# Editing an antibody Fv against a DUF5348 domain-containing protein

The target, a DUF5348 domain-containing protein from Verrucomicrobiae: MNRKRLKRRNFSFMWDELIHLDDGSLWRLADPEGSHHDVTWWQSGESVDLERHGAGLVLHNRERREDVPIVAAVEPKLELAA

The starting Fv, numbered sequentially along each chain: VH: DVQLQESGPSLVKPSQTLSLTCSVTGDSVTSQSWSWIRKFPGNRLEYMGYVYASGKTNYNPSLKSRISITRDTSKNQYYLDLNSVTTEDTATYYCANTPFGYWGQGTLVTVSA VL: DIVLTQSPATLSVTPGNSVSLSCRASQSINQNLHWYQQKSHESPRLLIKAASILESGIPSRFSGSGSGTDFTLSINSVETEDFGMYFCQQSFEYPETFGGGTKLEIK

Structure prediction before any mutation:
């Protein structure tokens, strides 16, 4: 119920649990054990909505009707390790 | 609980259209993506295409304009139409969800004069 | 199209022994590789998803490993019901493709 679409993009690919969208934004799986295998089927160009579900973020795949919990990949802990 | 069952003719003449039905029970045909796969003599498997939950389709380029995958939400079925068949289209045809957790039993279609 | 090359084409084994089946991709596919078993006159059965995740209901003697281009399906202590065909399949890019298969047969 507490769902809000923030923006609409296209999926590009996933590498090492890091999802790349067509606008260059990067998103990490918040629950890789539960979501990783689903995203291994997603194909370049599939339409996704970035949504807020309560306190969390979700990529909603509009073609497959699948939800994948995510966190932003540009935060400090996702920068290159020293 | 999802079950899939293929139905259609077992013999099709060259140049005709091969038409198959997949009946889905235990889930709505609009709630996930559904695919057609075929297995040729000699154990080669080919992914033919699928219809997304959204209703969009994605087809193997090797089949180009010969393939059509459609669905009927009121019957909870989806369909394969393969035009202009040749004997090289002889195969066992499977319906399956994407990602291939549920498969139909398969139906052998022979293309012969 | 991404080509998956399975080896060996046929693998003969005595029940109780362990085996490994190879699948090699023509380009990196990350972990987007899945393994299926198909016995005579049956539909394929999903065994391993995303290279290493065991599908629910599959015996723990099956395991998968690999990333990138080289992938392995392992069967620890083969049982008589394990004989049949094994296929790898990639979902990294469309069209999804299958390997040519490995036949596991009794020695």
């Amino acid at each position: 119920m507490n769902r809000k679409r923030l923006k609409r993009r296209n999926f590009s690919f996933m590498w090492d649990e890091l999802i790349h969208l067509d606008d260059g934004s990067l998103w990490r799986l918040a629950d890789p054990e539960g979501s990783h295998h689903d995203v291994t089927w997603w194909q370049s160009g599939e339409s996704v909505d970035l949504e807020r579900h309560g306190a969390g973020l979700v990529l909603h795949n509009r073609e497959r009707r699948e939800d994948v919990p995510i966190v932003a990949a540009v935060e400090p802990k996702l920068e290159l390790a020293a | 609980d999802v079950q899939l069952q293929e139905s259609g003719p077992s013999l099709v003449k060259p140049s005709q259209t091969l038409s198959l039905t997949c009946s889905v029970t235990g889930d709505s045909v609009t709630s996930q993506s559904w695919s057609w796969i075929r297995k040729f003599p000699g154990n080669r498997l080919e992914y033919m295409g699928y219809v997304y939950a959204s209703g969009k389709t994605n087809y193997n380029p090797s089949l180009k304009s010969r393939i059509s995958i459609t669905r009927d939400t009121s019957k909870n079925q989806y369909y394969l139409d393969l035009n202009s068949v040749t004997t090289e289209d002889t195969a066992t045809y499977y319906c399956a969800n994407t990602p291939f957790g549920y498969w139909g039993q398969g139906t052998l279609v022979t293309v012969s004069a | 199209d991404i080509v998956l090359t399975q080896s060996p084409a046929t693998l003969s084994v005595t029940p109780g022994n362990s085996v490994s089946l190879s699948c090699r991709a023509s380009q990196s596919i990350n972990q987007n590789l899945h393994w299926y078993q198909q016995k005579s006159h049956e539909s394929p059965r999903l065994l391993i998803k995303a290279a290493s995740i065991l599908e629910s209901g599959i015996p723990s003697r099956f395991s998968g490993s690999g990333s990138g281009t080289d992938f392995t399906l392992s069967i620890n202590s083969v049982e008589t019901e394990d004989f049949g065909m094994y296929f790898c399949q990639q979902s990294f890019e469309y069209p999804e493709t299958f390997g040519g298969g490995t036949k596991l047969e009794i020695k």

Every structure and outcome here is an in silico prediction rather than a measurement.

## Heavy S54N/light K49N

Q: What happens with asparagine at heavy 54 in CDR-H2 and light 49 in the framework?

A: The design scores below the start. Heavy Asn54 keeps serine's backbone pairing with target Glu63 but drops the additional hydrogen bond to it. Light Asn49 still touches target His37, while light Ala50 no longer does. Either edit could be responsible, and the start remains the working design.

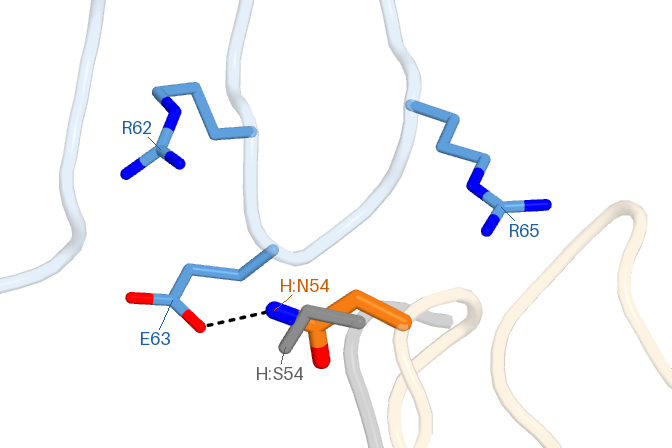
Heavy S54N near target Arg62, Glu63 and Arg65, with the old side chain gray, the new one orange and the target's residues blue. In every panel, a dashed line is a polar contact in that particular model; only those that persist from model to model count as bonds in the text.

## Light F92Y

Q: How does adding a hydroxyl to light Phe92 in CDR-L3 play out?

A: The prediction is essentially unchanged. Phenylalanine only grazes target Thr40 and Gln43. Tyrosine rests against target Trp15, but light Tyr94 loses its backbone hydrogen bond to target Gln43, perhaps an even trade. Phenylalanine stays.

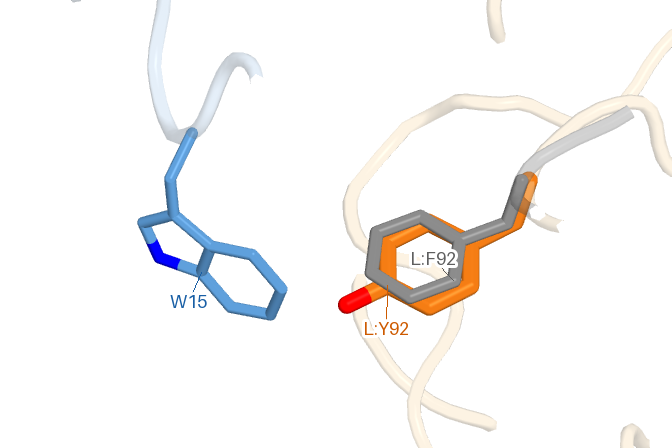
Light F92Y beside target Trp15.

## Light E96L

Q: What if light Glu96 in CDR-L3 becomes leucine?

A: This is a predicted gain. Both side chains lie against target Trp41, but leucine offers the ring a hydrophobic surface and probably avoids the cost of burying a charge. Nearby, light Tyr94 trades its backbone hydrogen bond to target Gln43 for packing against it. E96L joins the working design.

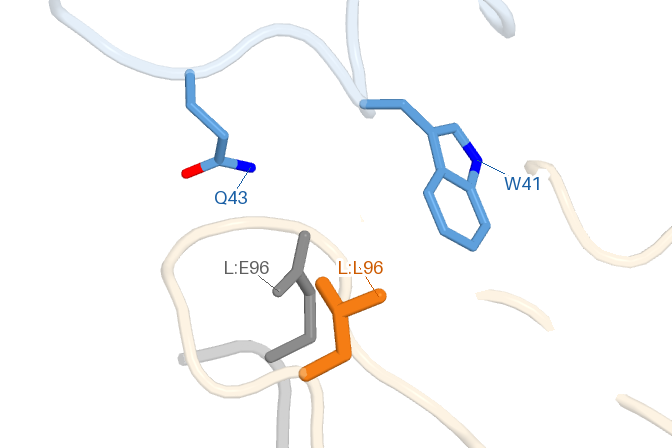
Light E96L with target Trp41 and Gln43.

## Heavy S54T

Q: How does threonine compare with serine at heavy 54?

A: It underperforms in silico. Threonine still touches target Glu63 but loses serine's hydrogen bonding, backbone pairing included, and heavy Lys56 stops packing against that glutamate. The branched side chain may fit this stretch of CDR-H2 poorly. Serine is retained.

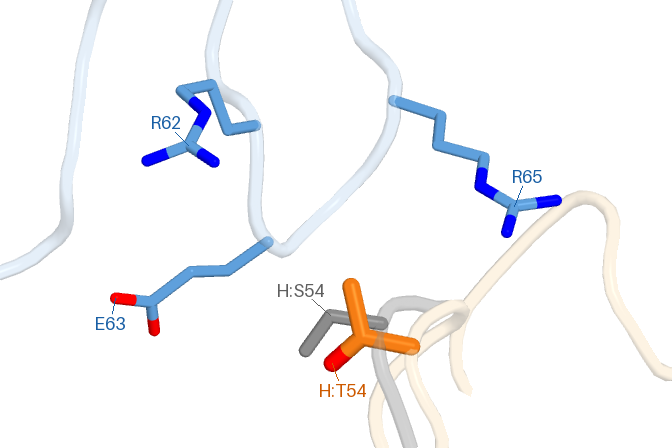
Heavy S54T beside target Arg62, Glu63 and Arg65.

## Light N32R

Q: What does arginine do in place of light Asn32 in CDR-L1?

A: It is predicted to destabilize the complex. Like asparagine, it sits against target Thr40 and hydrogen-bonds to its backbone, and it also reaches the backbone of target Trp42. The contacts alone do not explain the loss, though confining a long, charged side chain may be costly. The edit is dropped.

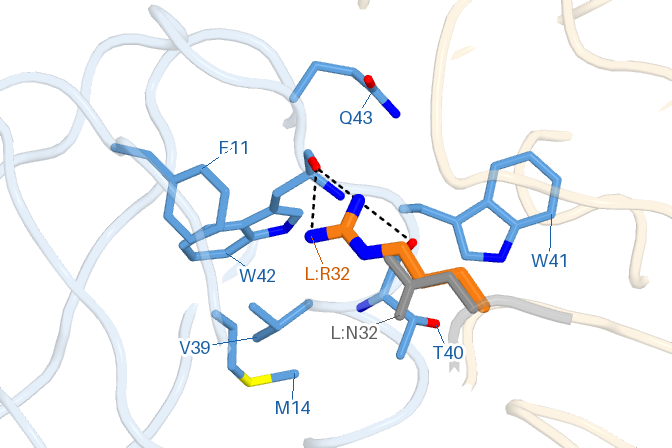
Light N32R among target Phe11, Met14 and Val39 through Gln43.

## Heavy Y50N/P99I

Q: How do asparagine at heavy 50 in CDR-H2 and isoleucine at heavy 99 in CDR-H3 fare together?

A: They bring a large predicted loss. In the working design, heavy Tyr50 hydrogen-bonds to target Arg64, and heavy Pro99 lies against target His37 and Trp41. The variant cannot be placed reliably on the target, so there are no new contacts to interpret. Neither edit can be singled out, and neither is kept.

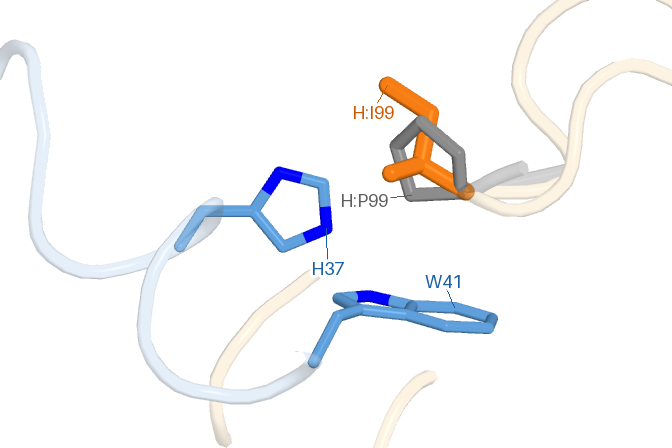
Heavy P99I laid onto the earlier design's pose, near target His37 and Trp41.

## Heavy P99N

Q: What about changing only heavy Pro99, to asparagine?

A: The design scores above the working design and replaces it. Asparagine meets target His37 and Trp41 just as proline does. Meanwhile, heavy Ser54 loses a hydrogen bond to target Glu63 and heavy Thr98 eases away from target Trp41. These contacts do not account for the gain, but removing proline's backbone constraint may help CDR-H3 settle.

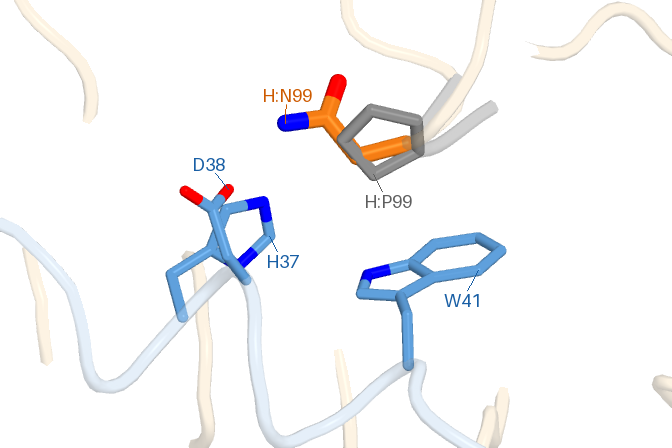
Heavy P99N with target His37, Asp38 and Trp41.

## Light F92T

Q: What follows when light Phe92 shrinks to threonine?

A: The two designs score about the same. Each side chain merely brushes target Thr40 and Gln43. Together with the tyrosine result, this suggests that the interface asks little of this side chain. Phenylalanine remains.

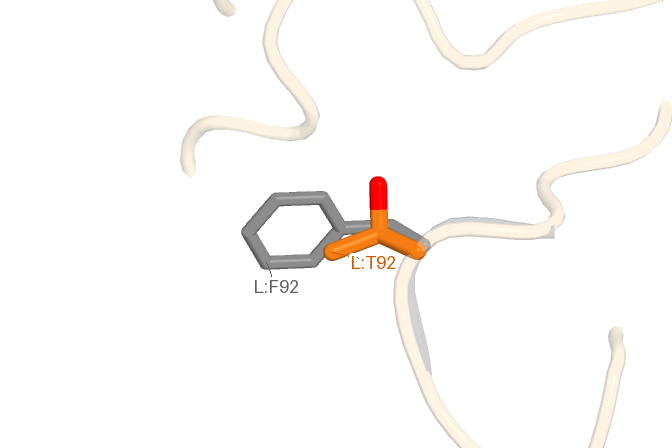
Light F92T, with no target residue close enough to be drawn.

## Light S91N

Q: How does asparagine do at light Ser91 in CDR-L3?

A: It scores far below the working design. Serine hydrogen-bonds to the backbone of target Thr40 and nestles against target Trp41. Asparagine contacts both, but its bond to Thr40 no longer goes to the backbone. Light His34 and Gln89 lose hold of Trp41, including the histidine's hydrogen bond, although light Ala50 gains contact with target His36. The extra bulk seems to disturb the tryptophan's pocket, and serine stays.

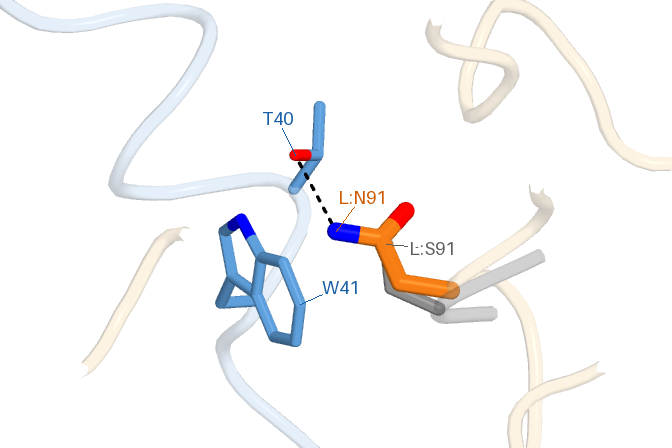
Light S91N beside target Thr40 and Trp41.

## Heavy T30V/Y52N

Q: What comes of valine at heavy 30 in CDR-H1 with asparagine at heavy 52 in CDR-H2?

A: The pair is predicted to destabilize the complex greatly. Heavy Val30 preserves threonine's backbone hydrogen bond to target Arg65. Heavy Tyr52 hydrogen-bonds to target Glu46 and lies across target Glu46, Glu63 and Arg64, whereas asparagine scarcely reaches Glu63. Heavy Tyr50 and Ala53 also lose their hydrogen bonds to this target loop. The missing ring is the likelier cause, though the edits are not tested separately. Both are discarded.

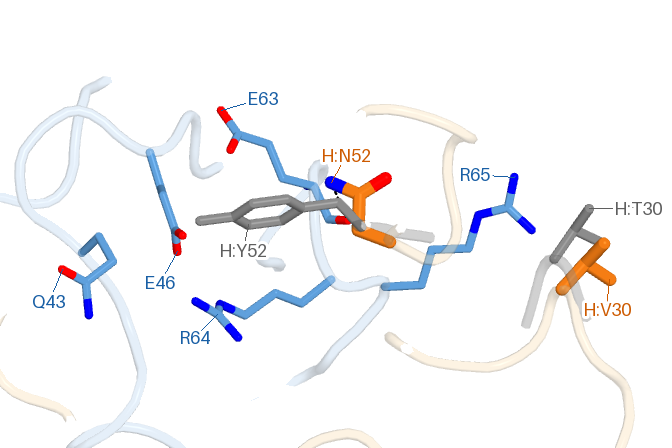
Heavy T30V/Y52N with target Gln43, Glu46, Glu63, Arg64 and Arg65.

## Heavy A53Y

Q: What is the effect of enlarging heavy Ala53 in CDR-H2 to tyrosine?

A: The result is a predicted loss. Tyrosine keeps alanine's backbone pairing with target Glu63 and its contact with target Arg64 and Arg65, and adds packing on Glu63. However, heavy Thr30 loses its backbone hydrogen bond to Arg65, perhaps because the ring crowds it. Alanine is kept.

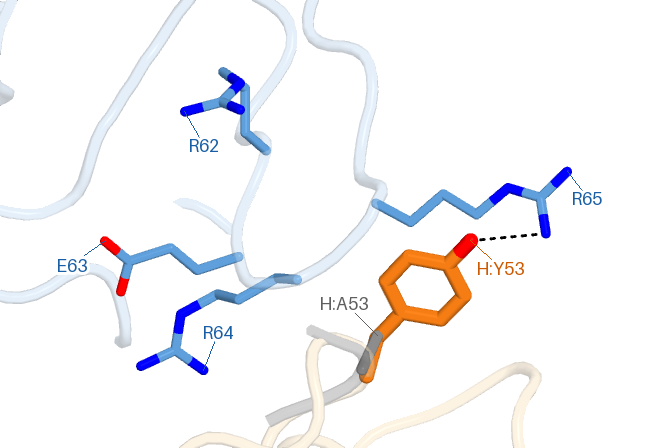
Heavy A53Y alongside target Arg62 through Arg65.

## Heavy Y52R/light E93H

Q: How does arginine at heavy 52 combine with histidine at light 93 in CDR-L3?

A: The design underperforms badly in silico, and the model finds no dependable binding arrangement. Light Glu93 has only a marginal contact with target Gln43, so suspicion falls on replacing the well-connected heavy Tyr52, without proof. Arginine might suit target Glu46 and Glu63, but could also repel target Arg64. The working design stands.

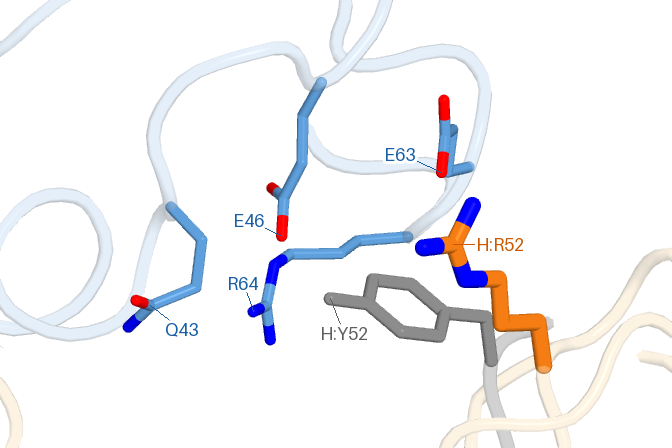
Heavy Y52R laid onto the earlier design's pose, near target Gln43, Glu46, Glu63 and Arg64.

## Heavy T98S/N99R

Q: What happens when CDR-H3 takes serine at heavy 98 and arginine at heavy 99?

A: The edits are predicted to stabilize the complex. Heavy Arg99 keeps asparagine's contacts with target His37 and Trp41 and adds salt bridges to target Asp38 and Glu66. Heavy Ser98, like threonine, is peripheral. Elsewhere, heavy Ser54 regains its hydrogen bond to target Glu63, while light Tyr94 loses one to target Arg64. Charge pairing is a plausible explanation, though arginine is not tested alone. Both edits are carried forward.

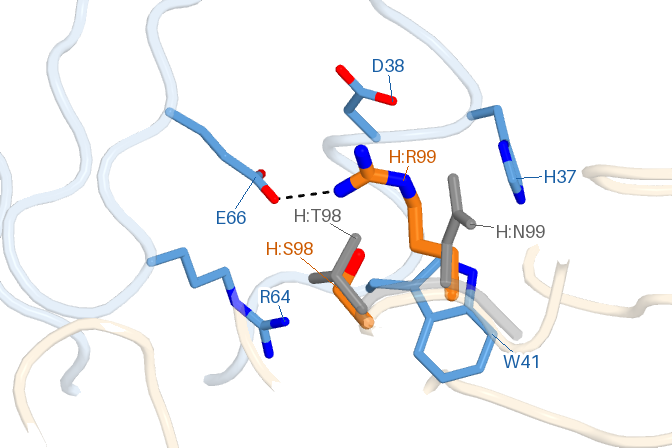
Heavy T98S/N99R with target His37, Asp38, Trp41, Arg64 and Glu66.

## Light N32W/L96G

Q: What if light Asn32 grows to tryptophan while light Leu96 shrinks to glycine?

A: The predicted loss is large, and the modelled placement becomes uncertain. Tryptophan replaces a compact hydrogen-bonding partner for the backbone of target Thr40, and glycine removes the side chain resting on target Trp41. Crowding, a cavity or both could be responsible. Neither edit is adopted.

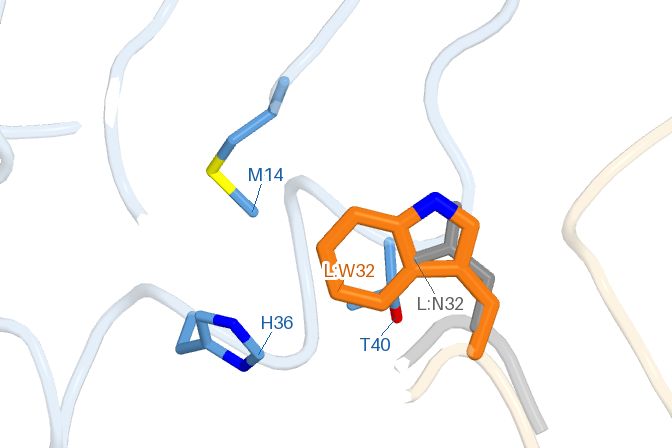
Light N32W near target Met14, His36 and Thr40.

## Light N30Q

Q: How does lengthening light Asn30 in CDR-L1 to glutamine turn out?

A: It is neutral in silico. Glutamine stays against target Trp15 but gives up asparagine's hydrogen bond to the backbone of target Met14, which therefore seems to contribute little. Asparagine stays.

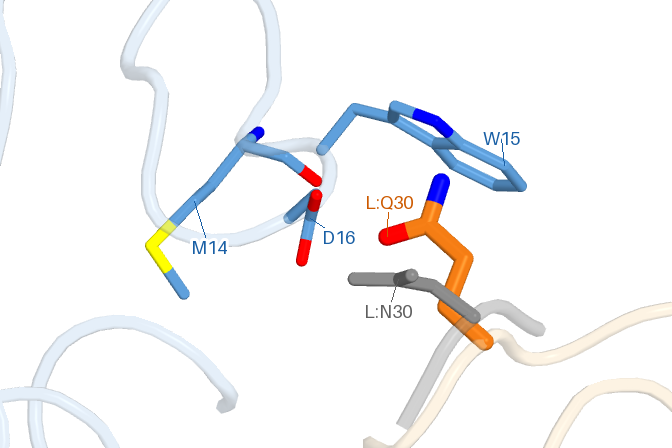
Light N30Q beside target Met14, Trp15 and Asp16.

## Light S91Y

Q: What does tyrosine do in place of light Ser91?

A: It scores far below the working design. The ring lies against target Thr40 and Trp41, but serine's hydrogen bond to the Thr40 backbone is gone. Light Asn30 and Gln31 lose their bonds to target Met14 and His36, and heavy Arg99 leaves target His37 and nears the like-charged target Arg64. New hydrogen bonds, from heavy Arg99 to target Asp38 and light Tyr94 to target Arg64, apparently cannot compensate. As with asparagine, the site seems too tight, so serine remains.

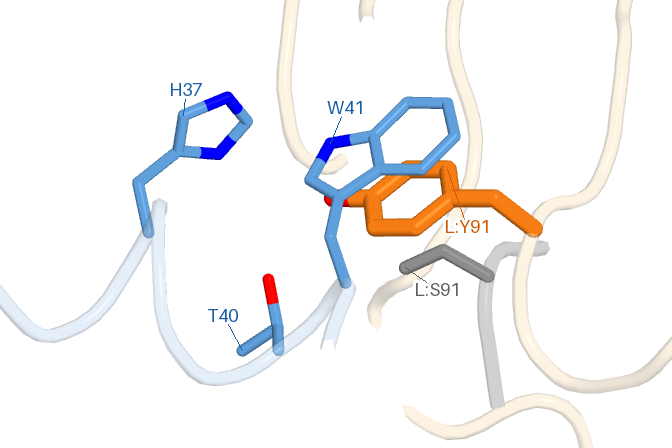
Light S91Y with target His37, Thr40 and Trp41.

## What this target wants

The best design carries light E96L and heavy T98S/P99R, the arginine arriving by way of asparagine. It scores far above the start, with a confidently modelled interface.

Its sequence: VH: DVQLQESGPSLVKPSQTLSLTCSVTGDSVTSQSWSWIRKFPGNRLEYMGYVYASGKTNYNPSLKSRISITRDTSKNQYYLDLNSVTTEDTATYYCANSRFGYWGQGTLVTVSA VL: DIVLTQSPATLSVTPGNSVSLSCRASQSINQNLHWYQQKSHESPRLLIKAASILESGIPSRFSGSGSGTDFTLSINSVETEDFGMYFCQQSFEYPLTFGGGTKLEIK

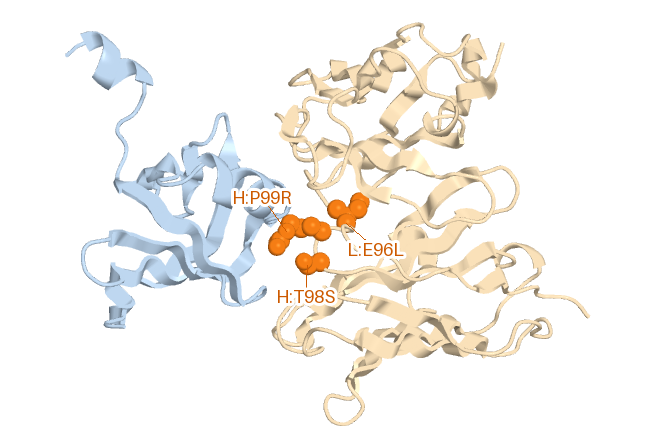
The final complex, with the target pale blue, the binder pale orange and side chains that differ from the start as orange spheres.

The predictions favor a snug pocket around target Trp41, lined by light His34, Gln89, Ser91 and Leu96 and heavy Arg99 and Phe100. Light 96 does better hydrophobic than acidic. Light 91 and 32 favor compact polar side chains that bond to the backbone of target Thr40. At heavy 99, arginine appears to suit target Asp38 and Glu66.

Along the target loop around Glu63 and Arg64, the predictions favor keeping heavy Tyr50 and Tyr52, although both are only changed in paired edits. They also favor small residues at heavy 53 and 54 that preserve backbone pairing, with heavy Lys56 supplying a salt bridge.

Light 30 and 92 tolerate the changes tried. The things to avoid, by these predictions, are extra bulk at light 32 and 91 or heavy 53, branching at heavy 54, and new contacts that come at the expense of the existing network.